Target, 4-oxalocrotonate tautomerase: MPHVIVKMIEGRSEEQKQALTAEVTKAVMTALGSAESSVSVAIQDFPRDAWTDKVYVPDIQGQPELVYKKPGYDPFK

Starting antibody Fv: VH: EVQLEESGPELVKPGASVKISCKASGYTFTDYQMNWLRQKPGQGLEWIGWVKTDYTKYNEKFKDKATLTADTSSSIVYMHLSSLTSDDNAVYFCTRSEVFIALAYWGEGTLLTVSS VL: DILMTQTPLSLPVSLGDQASISCRSSQSSSSWLWSFFLEWYLQKPGQSPTLLIYKVSSRASGVPDRFSGSGSGTDFTLKISRVEAEDLGVYYCFQSLFNPPTFGAGTKLEVK

In silico complex, binder last:
């Protein structure tokens, strides 16, 4: 039962979030063969000035073995 | 304006291969998926696959028949069709996807005739 | 593959009539998910198809408001409130939720 958590900087509309959720659900169904009912998607907003401390450091920098696609940016330079 | 210009009609012999093209203009080529579709005479539409830069996805029905490639420097997508038979007689369309629209813009179609 | 069953396959009308075209999916999904992957196309004789409706009910740019789409679950409908001569041709429903994307067989709208 795949559960997808999308963490992003705040500012996207509800329509954009719904469209993102639909495309992510479809991608999981296609790639994994999951039934729609087995897929859940959560979206979590963060203020821009909290991104490095709340997301980049703990999730990207701190868990490199879980990162299957690295970001093209580095907030520490 | 978005334009999709397909290559001209093809007349080929059974067993041959053909490569048809779709030249894109009026937008940033690498930002969008390009699809190919088939319409046999007097029949409906079938999705063959899409290509976006180095990524492709195929309808399983066509995976041994069609190969899709893109040339980003010229903004052209290609479809190579192999081992042609009269079953491949059709018009072939290229289309461009958009965020909410799978087949937003259409080429004029390329008529393929395989004659014995 | 998901079968999209269109009814009727041929729809003769008088100009000015209302027309209704049905499309049924062989597989159910939630209606919010379908609202991103269900489209309608019109192919006029000798032409490439053109987009009419996307997201079940959103009209494409330049499409008159006499066209409307609706539906959920497995059942979808395209309605034309007053058929004009320029509306004649073959209508296709299209799903891109399940792989491979598939079309219905088409409904030919023609004058009686």
């Amino acid at each position: 039962m795949p559960h997808v958590i999308v963490k992003m900087i705040e500012g996207r509309s509800e329509e954009q979030k719904q469209a993102l959720t639909a495309e992510v659900t479809k991608a999981v169904m296609t790639a994994l063969g999951s039934a729609e009912s087995s897929v859940s998607v959560a979206i979590q907003d963060f203020p821009r000035d909290a991104w490095t401390d709340k997301v980049y450091v703990p999730d990207i920098q701190g868990q490199p073995e879980l990162v299957y696609k690295k970001p093209g940016y580095d907030p520490f330079k | 304006e978005v334009q999709l210009e397909e290559s001209g009609p093809e007349l080929v012999k059974p067993g041959a291969s053909v490569k048809i093209s779709c030249k894109a203009s009026g937008y940033t080529f690498t930002d969008y998926q390009m699809n190919w579709l088939r319409q046999k005479p007097g029949q409906g539409l079938e999705w063959i696959g899409w290509v976006k830069t180095d990524y492709t996805k195929y309808n399983e029905k066509f995976k041994d028949k069609a190969t899709l490639t893109a040339d980003t420097s010229s903004s052209i997508v290609y479809m190579h069709l192999s081992s042609l038979t009269s079953d491949d007689n059709a018009v072939y369309f290229c289309t461009r996807s958009e965020v909410f629209i799978a087949l937003a813009y259409w080429g004029e179609g390329t008529l393929l005739t395989v004659s014995s | 593959d998901i079968l999209m069953t269109q009814t009727p396959l041929s729809l003769p009308v008088s100009l000015g009539d209302q027309a209704s075209i049905s499309c049924r999916s062989s597989q159910s999904s939630s209606s919010w998910l379908w609202s991103f992957f269900l489209e309608w196309y019109l192919q006029k004789p000798g032409q490439s198809p053109t987009l009419l409706i996307y997201k079940v009910s959103s009209r494409a740019s330049g499409v008159p408001d006499r066209f409307s789409g609706s539906g959920s679950g497995t059942d979808f409908t395209l309605k034309i409130s007053r058929v004009e001569a320029e509306d004649l041709g073959v209508y296709y429903c299209f799903q891109s939720l399940f792989n491979p994307p598939t079309f219905g067989a088409g409904t030919k709208l023609e004058v009686k």

The site was a helical surface of the target, with the small A19 and A22 lying among E15, Q18, T21, E23, T25, K26, M29 and E36. VL made most of the starting contacts: its CDR-L1 supplied S29, S30, W32, L33, F36 and F37, and its CDR-L3 supplied S96, L97 and F98. VH contributed F100 from CDR-H3. Numbering is sequential along each chain and follows no antibody scheme. All structures and binding effects here were computed rather than measured, and may be mistaken.

Per the model, the first candidate, VL L33N, probably lowered affinity relative to the starting design, which served as the initial reference. The leucine had packed against target A22, T25 and E36, and with asparagine the Fv could not be placed reliably. A polar amide was likely a poor substitute against the methyl groups of alanine and threonine.

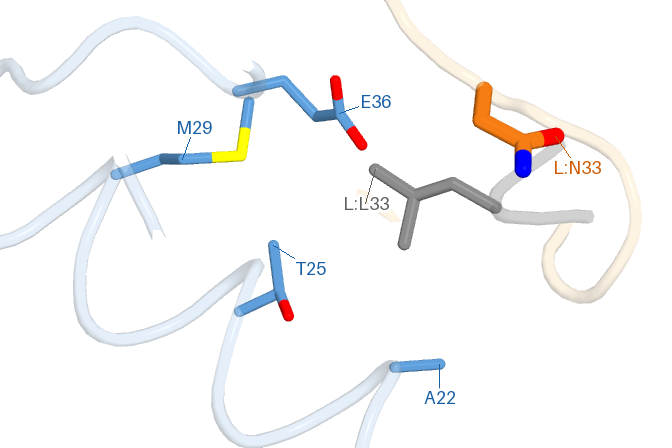
VL L33N beside target A22, T25, M29 and E36, with the old side chain in gray, the new one in orange and target residues in blue. Throughout, dashed lines are the polar contacts of just the one model drawn; some don't hold up in repeat predictions, and the text doesn't count them.

With VL W32G + F37R, the binder was predicted to hold the target less strongly. VL W32 had covered target T21 and A22, while VL F37 had lain against target A22, E23 and K26. No dependable pose emerged. Removing two rings around the same alanine plausibly left it exposed, although the cost could not be divided between the mutations.

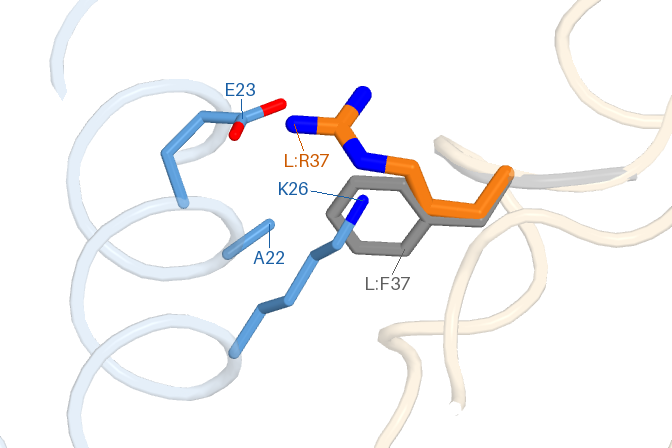
VL F37R, laid onto the reference pose, with target A22, E23 and K26.

The VL L33Y variant was expected to show weaker binding than the reference. The leucine's contacts with target A22, T25 and E36 gave way to an uncertain pose. Since both a small amide and a large phenol had fallen short, the position seemed to need a nonpolar side chain of about leucine's shape.

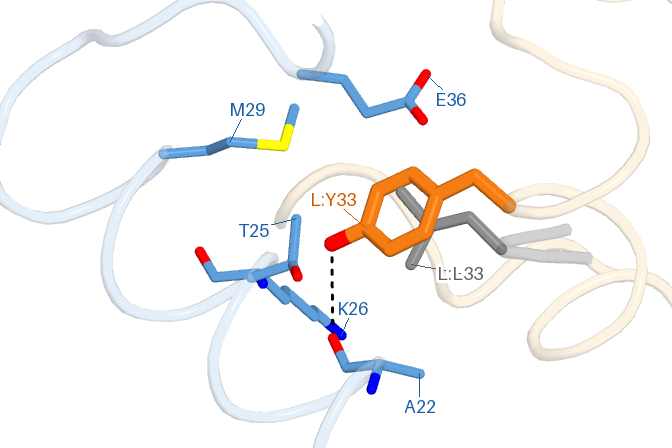
VL L33Y with target A22, T25, K26, M29 and E36.

VH F100Y + VL F36W probably boosted affinity, according to the model, and this candidate became the reference. VH F100 had touched only target A19, whereas the tyrosine also reached E15. At VL 36, the tryptophan kept the phenylalanine's contacts with target Q18 and A22 and added A19. Both larger aromatics covered more of the helix, so either or both could have supplied the gain.

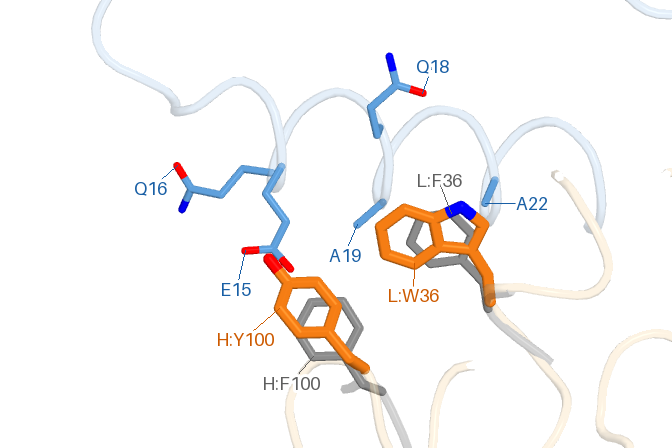
VH F100Y + VL F36W with target E15, Q16, Q18, A19 and A22.

Once mutated by VL W36F + N99D, the binder was predicted to bind more strongly, and both mutations were carried forward. The restored phenylalanine met target Q18, A19 and A22 just as the tryptophan had, so reaching A19 did not require the larger ring. VL 99, in CDR-L3, only grazed target T30 as either asparagine or aspartate. The contacts did not explain the improvement.

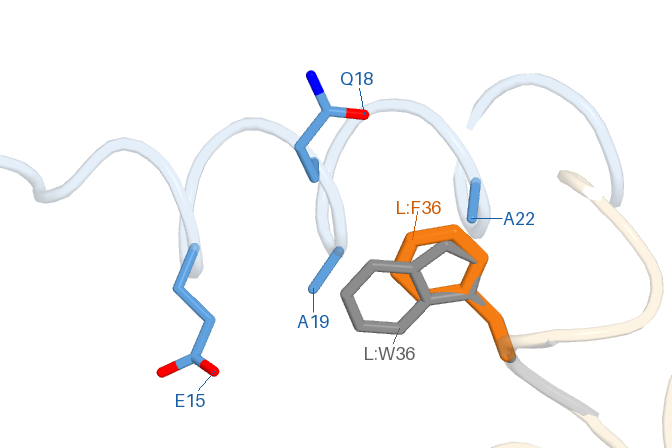
VL W36F with target E15, Q18, A19 and A22.

The VL S29A variant showed stronger computed binding than the reference and replaced it. The serine had formed a hydrogen bond to target E36, while the alanine merely brushed that residue. The bond was evidently dispensable, though its loss did not account for a gain. An exposed hydrogen bond can be worth little, because both partners must give up water to form it.

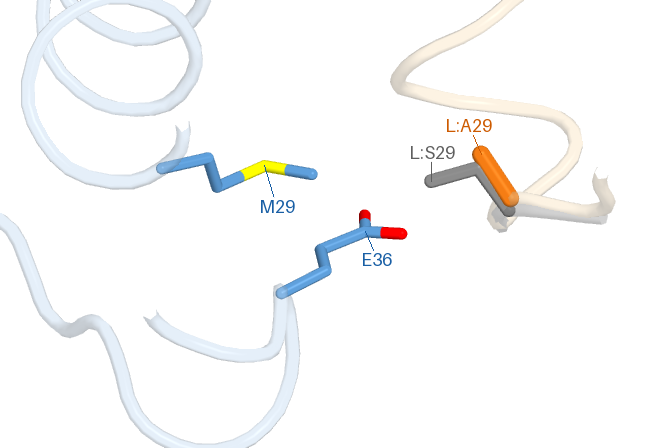
VL S29A with target M29 and E36.

By the model's estimate, VL S30G + S96N probably reduced affinity. Glycine at VL 30 kept the backbone hydrogen bond to target E36 but lost the one made by the serine hydroxyl. Asparagine at VL 96 kept the backbone bond to target K26 and added a side-chain bond to it. One reading was that this new bond could not repay the lost hydroxyl and a more flexible loop, but neither mutation was tested alone.

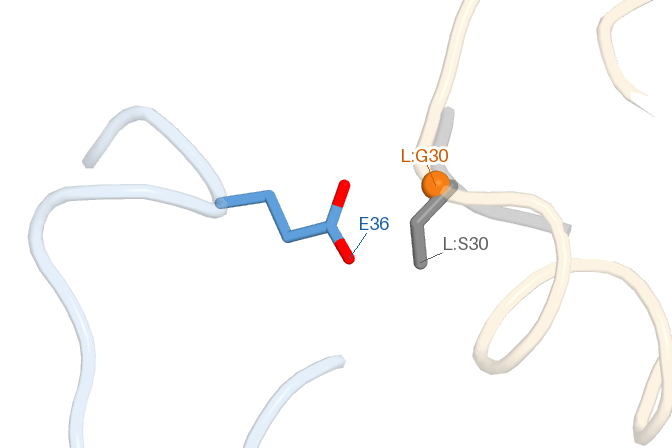
VL S30G with target E36.

Carrying VL F36L + L97H, the binder was expected to bind far less strongly. VL F36 had spanned target Q18, A19 and A22, and VL L97 had rested against target K26; the candidate had no trustworthy pose. Leucine lacks the broad, flat face that can cover small helical residues, and histidine may have suited the hydrocarbon stem of the lysine less well. Either could have driven the loss.

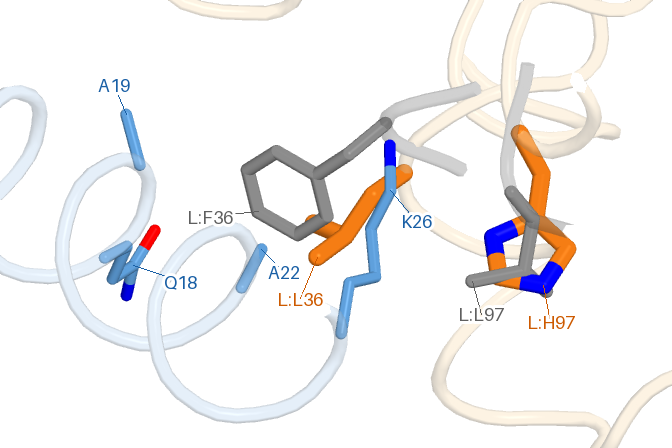
VL F36L + L97H with target Q18, A19, A22 and K26.

The VL L33V + F37V variant was predicted to show much weaker binding than the reference. By this stage VL L33 contacted target M29 as well as A22, T25 and E36, and VL F37 still met target A22, E23 and K26. With two valines, the model could not settle on a binding mode. Valine is hydrophobic but short and branched near the backbone, which suggested that reach and shape mattered at one or both positions.

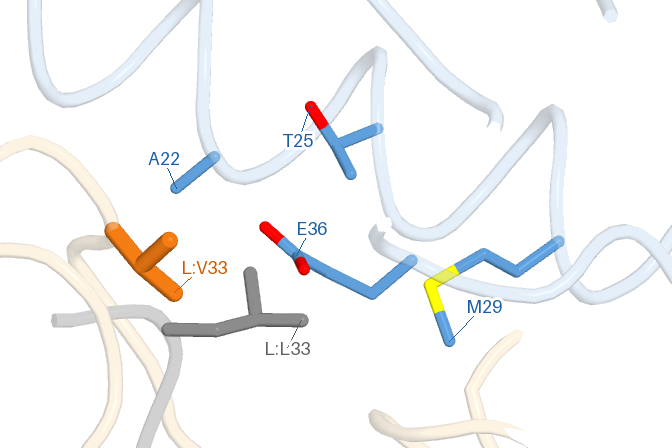
VL L33V with target A22, T25, M29 and E36.

Per the model, VL A29G + F37N probably lowered affinity sharply. The alanine had scarcely contacted target E36, whereas the phenylalanine had packed along target A22, E23 and K26. The new contacts could not be read with confidence. Loss of the ring was the likelier cause, in keeping with the other candidates that replaced VL F37, although glycine might also have loosened CDR-L1.

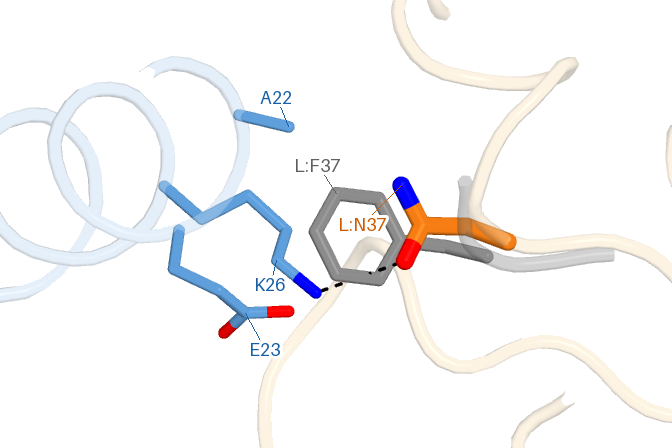
VL F37N with target A22, E23 and K26.

With VL F36W + S96F, the binder was computed to bind more strongly, and it became the reference. The tryptophan covered target Q18, A19 and A22 as the phenylalanine had. VL F96 kept the serine's backbone hydrogen bond to target K26, an interaction that needs no polar side chain. Elsewhere, the unchanged VL K55 in CDR-L2 gained a salt bridge with target E15. A small shift in seating may therefore have helped, but it could not be assigned to either mutation.

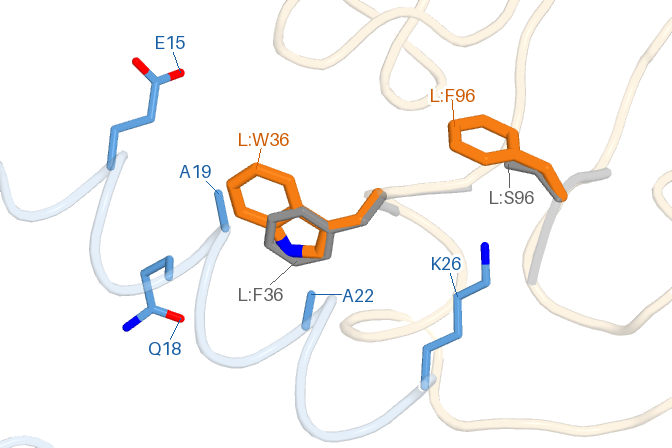
VL F36W + S96F with target E15, Q18, A19, A22 and K26.

The VH Y100D + VL S30L variant was expected to bind far more weakly than the reference. The tyrosine had lain against target E15 and A19, and the serine had held target E36 through both backbone and side chain. No reliable pose remained. Aspartate would have brought a negative charge near target E15 while removing the ring, and leucine had no hydroxyl to offer target E36, so both were plausible liabilities.

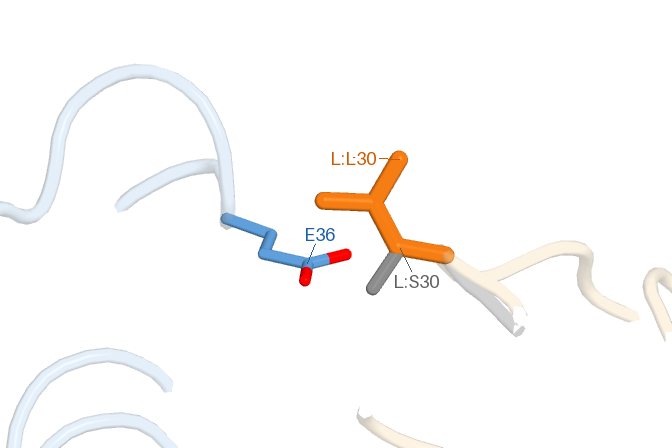
VL S30L, laid onto the reference pose, with target E36.

The model indicated that VL S30R + L97A probably caused a large drop in affinity. The serine's hydrogen bonding to target E36 and the leucine's packing against target K26 gave way to a poorly defined complex. Arginine can pair with glutamate, but it may have been too long where the backbone already sat within bonding distance. Alanine, meanwhile, would have left much of the lysine stem uncovered.

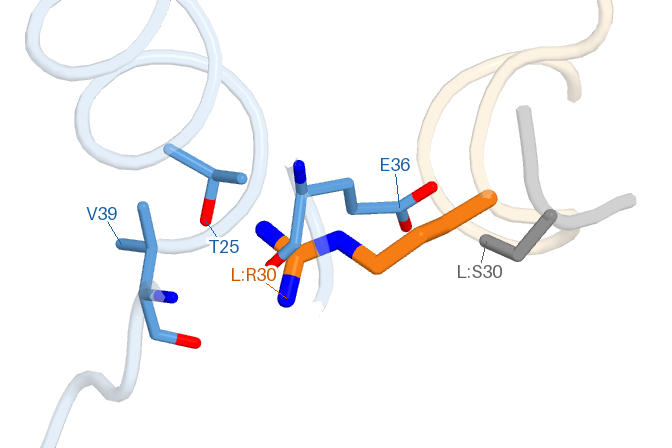
VL S30R, laid onto the reference pose, with target T25, E36 and V39.

Mutated by VL L97D alone, the binder was predicted to hold the target much less strongly. The leucine had leaned on target K26, and the aspartate candidate could not be positioned with any certainty. An acid beside a lysine might look attractive, but the result suggested that this position relied on nonpolar packing, which a short, strongly hydrated carboxylate could not provide. That reading also fitted the earlier histidine and alanine candidates.

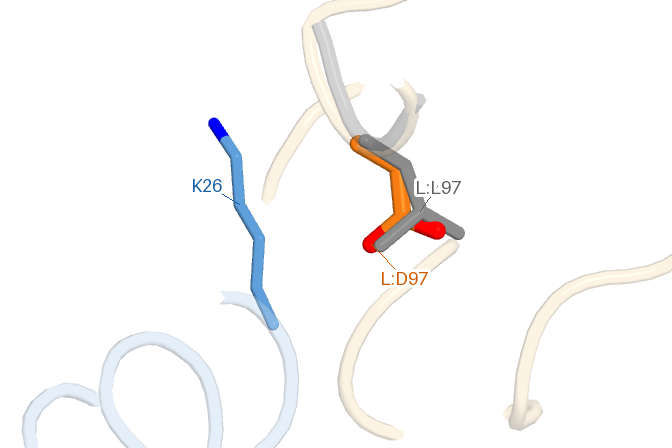
VL L97D, laid onto the reference pose, with target K26.

The VH Y100F + VL K55R variant showed weaker modelled binding than the reference and was not kept. Arginine preserved the lysine's salt bridge with target E15, while phenylalanine retained target A19 but lost the tyrosine's contact with E15. This mirrored the earlier gain with tyrosine and pointed to its extra reach, although a less favorable arginine geometry could not be excluded.

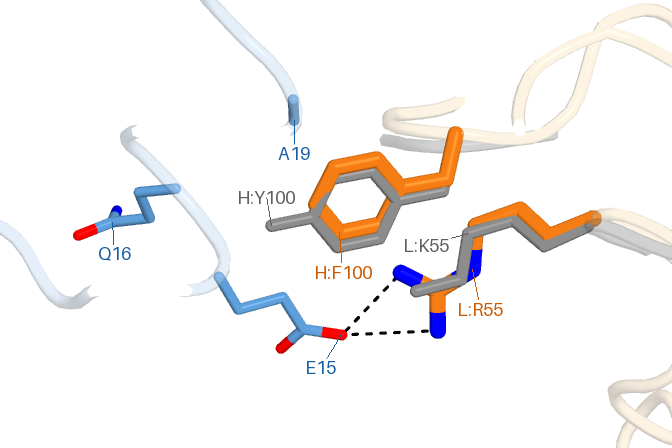
VH Y100F + VL K55R with target E15, Q16 and A19.

The best design overall carried VH F100Y and VL S29A + F36W + S96F + N99D. It was predicted to bind far more strongly than the starting Fv, with a confidently modelled interface.

Final design: VH: EVQLEESGPELVKPGASVKISCKASGYTFTDYQMNWLRQKPGQGLEWIGWVKTDYTKYNEKFKDKATLTADTSSSIVYMHLSSLTSDDNAVYFCTRSEVYIALAYWGEGTLLTVSS VL: DILMTQTPLSLPVSLGDQASISCRSSQSASSWLWSWFLEWYLQKPGQSPTLLIYKVSSRASGVPDRFSGSGSGTDFTLKISRVEAEDLGVYYCFQFLFDPPTFGAGTKLEVK

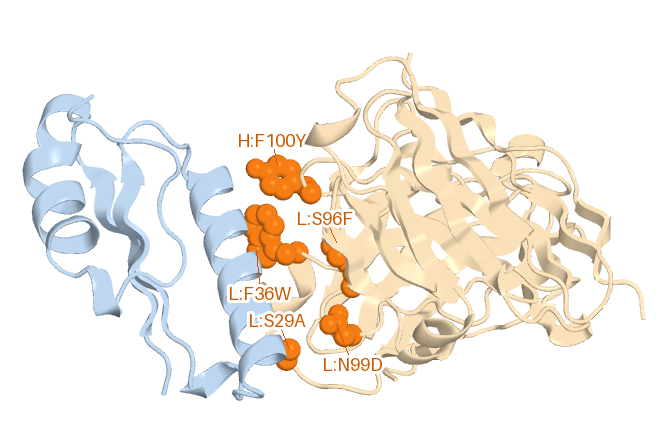
The whole final complex, with the target in pale blue, the binder in pale orange and the side chains that differ from the start as orange spheres.

The predictions favored broad aromatic and aliphatic cover around target A19 and A22: tyrosine at VH 100, VL W32, L33 and F37, and either phenylalanine or tryptophan at VL 36. In the final complex, VL W32 also formed a hydrogen bond to target Q18, and VL F98, never varied, packed against target M29. Target K26 was best served by leucine at VL 97 and the backbone of VL 96. The target's glutamates took polar partners, a small hydroxyl at VL 30 for E36 and a positive charge at VL 55 for E15, while alanine was preferred to serine at VL 29.

The clearest things to avoid, from single mutations, were asparagine or tyrosine at VL 33 and aspartate at VL 97. Paired mutations argued less directly against replacing VL S30 and against removing the rings at VH 100 or VL 32, 36 and 37.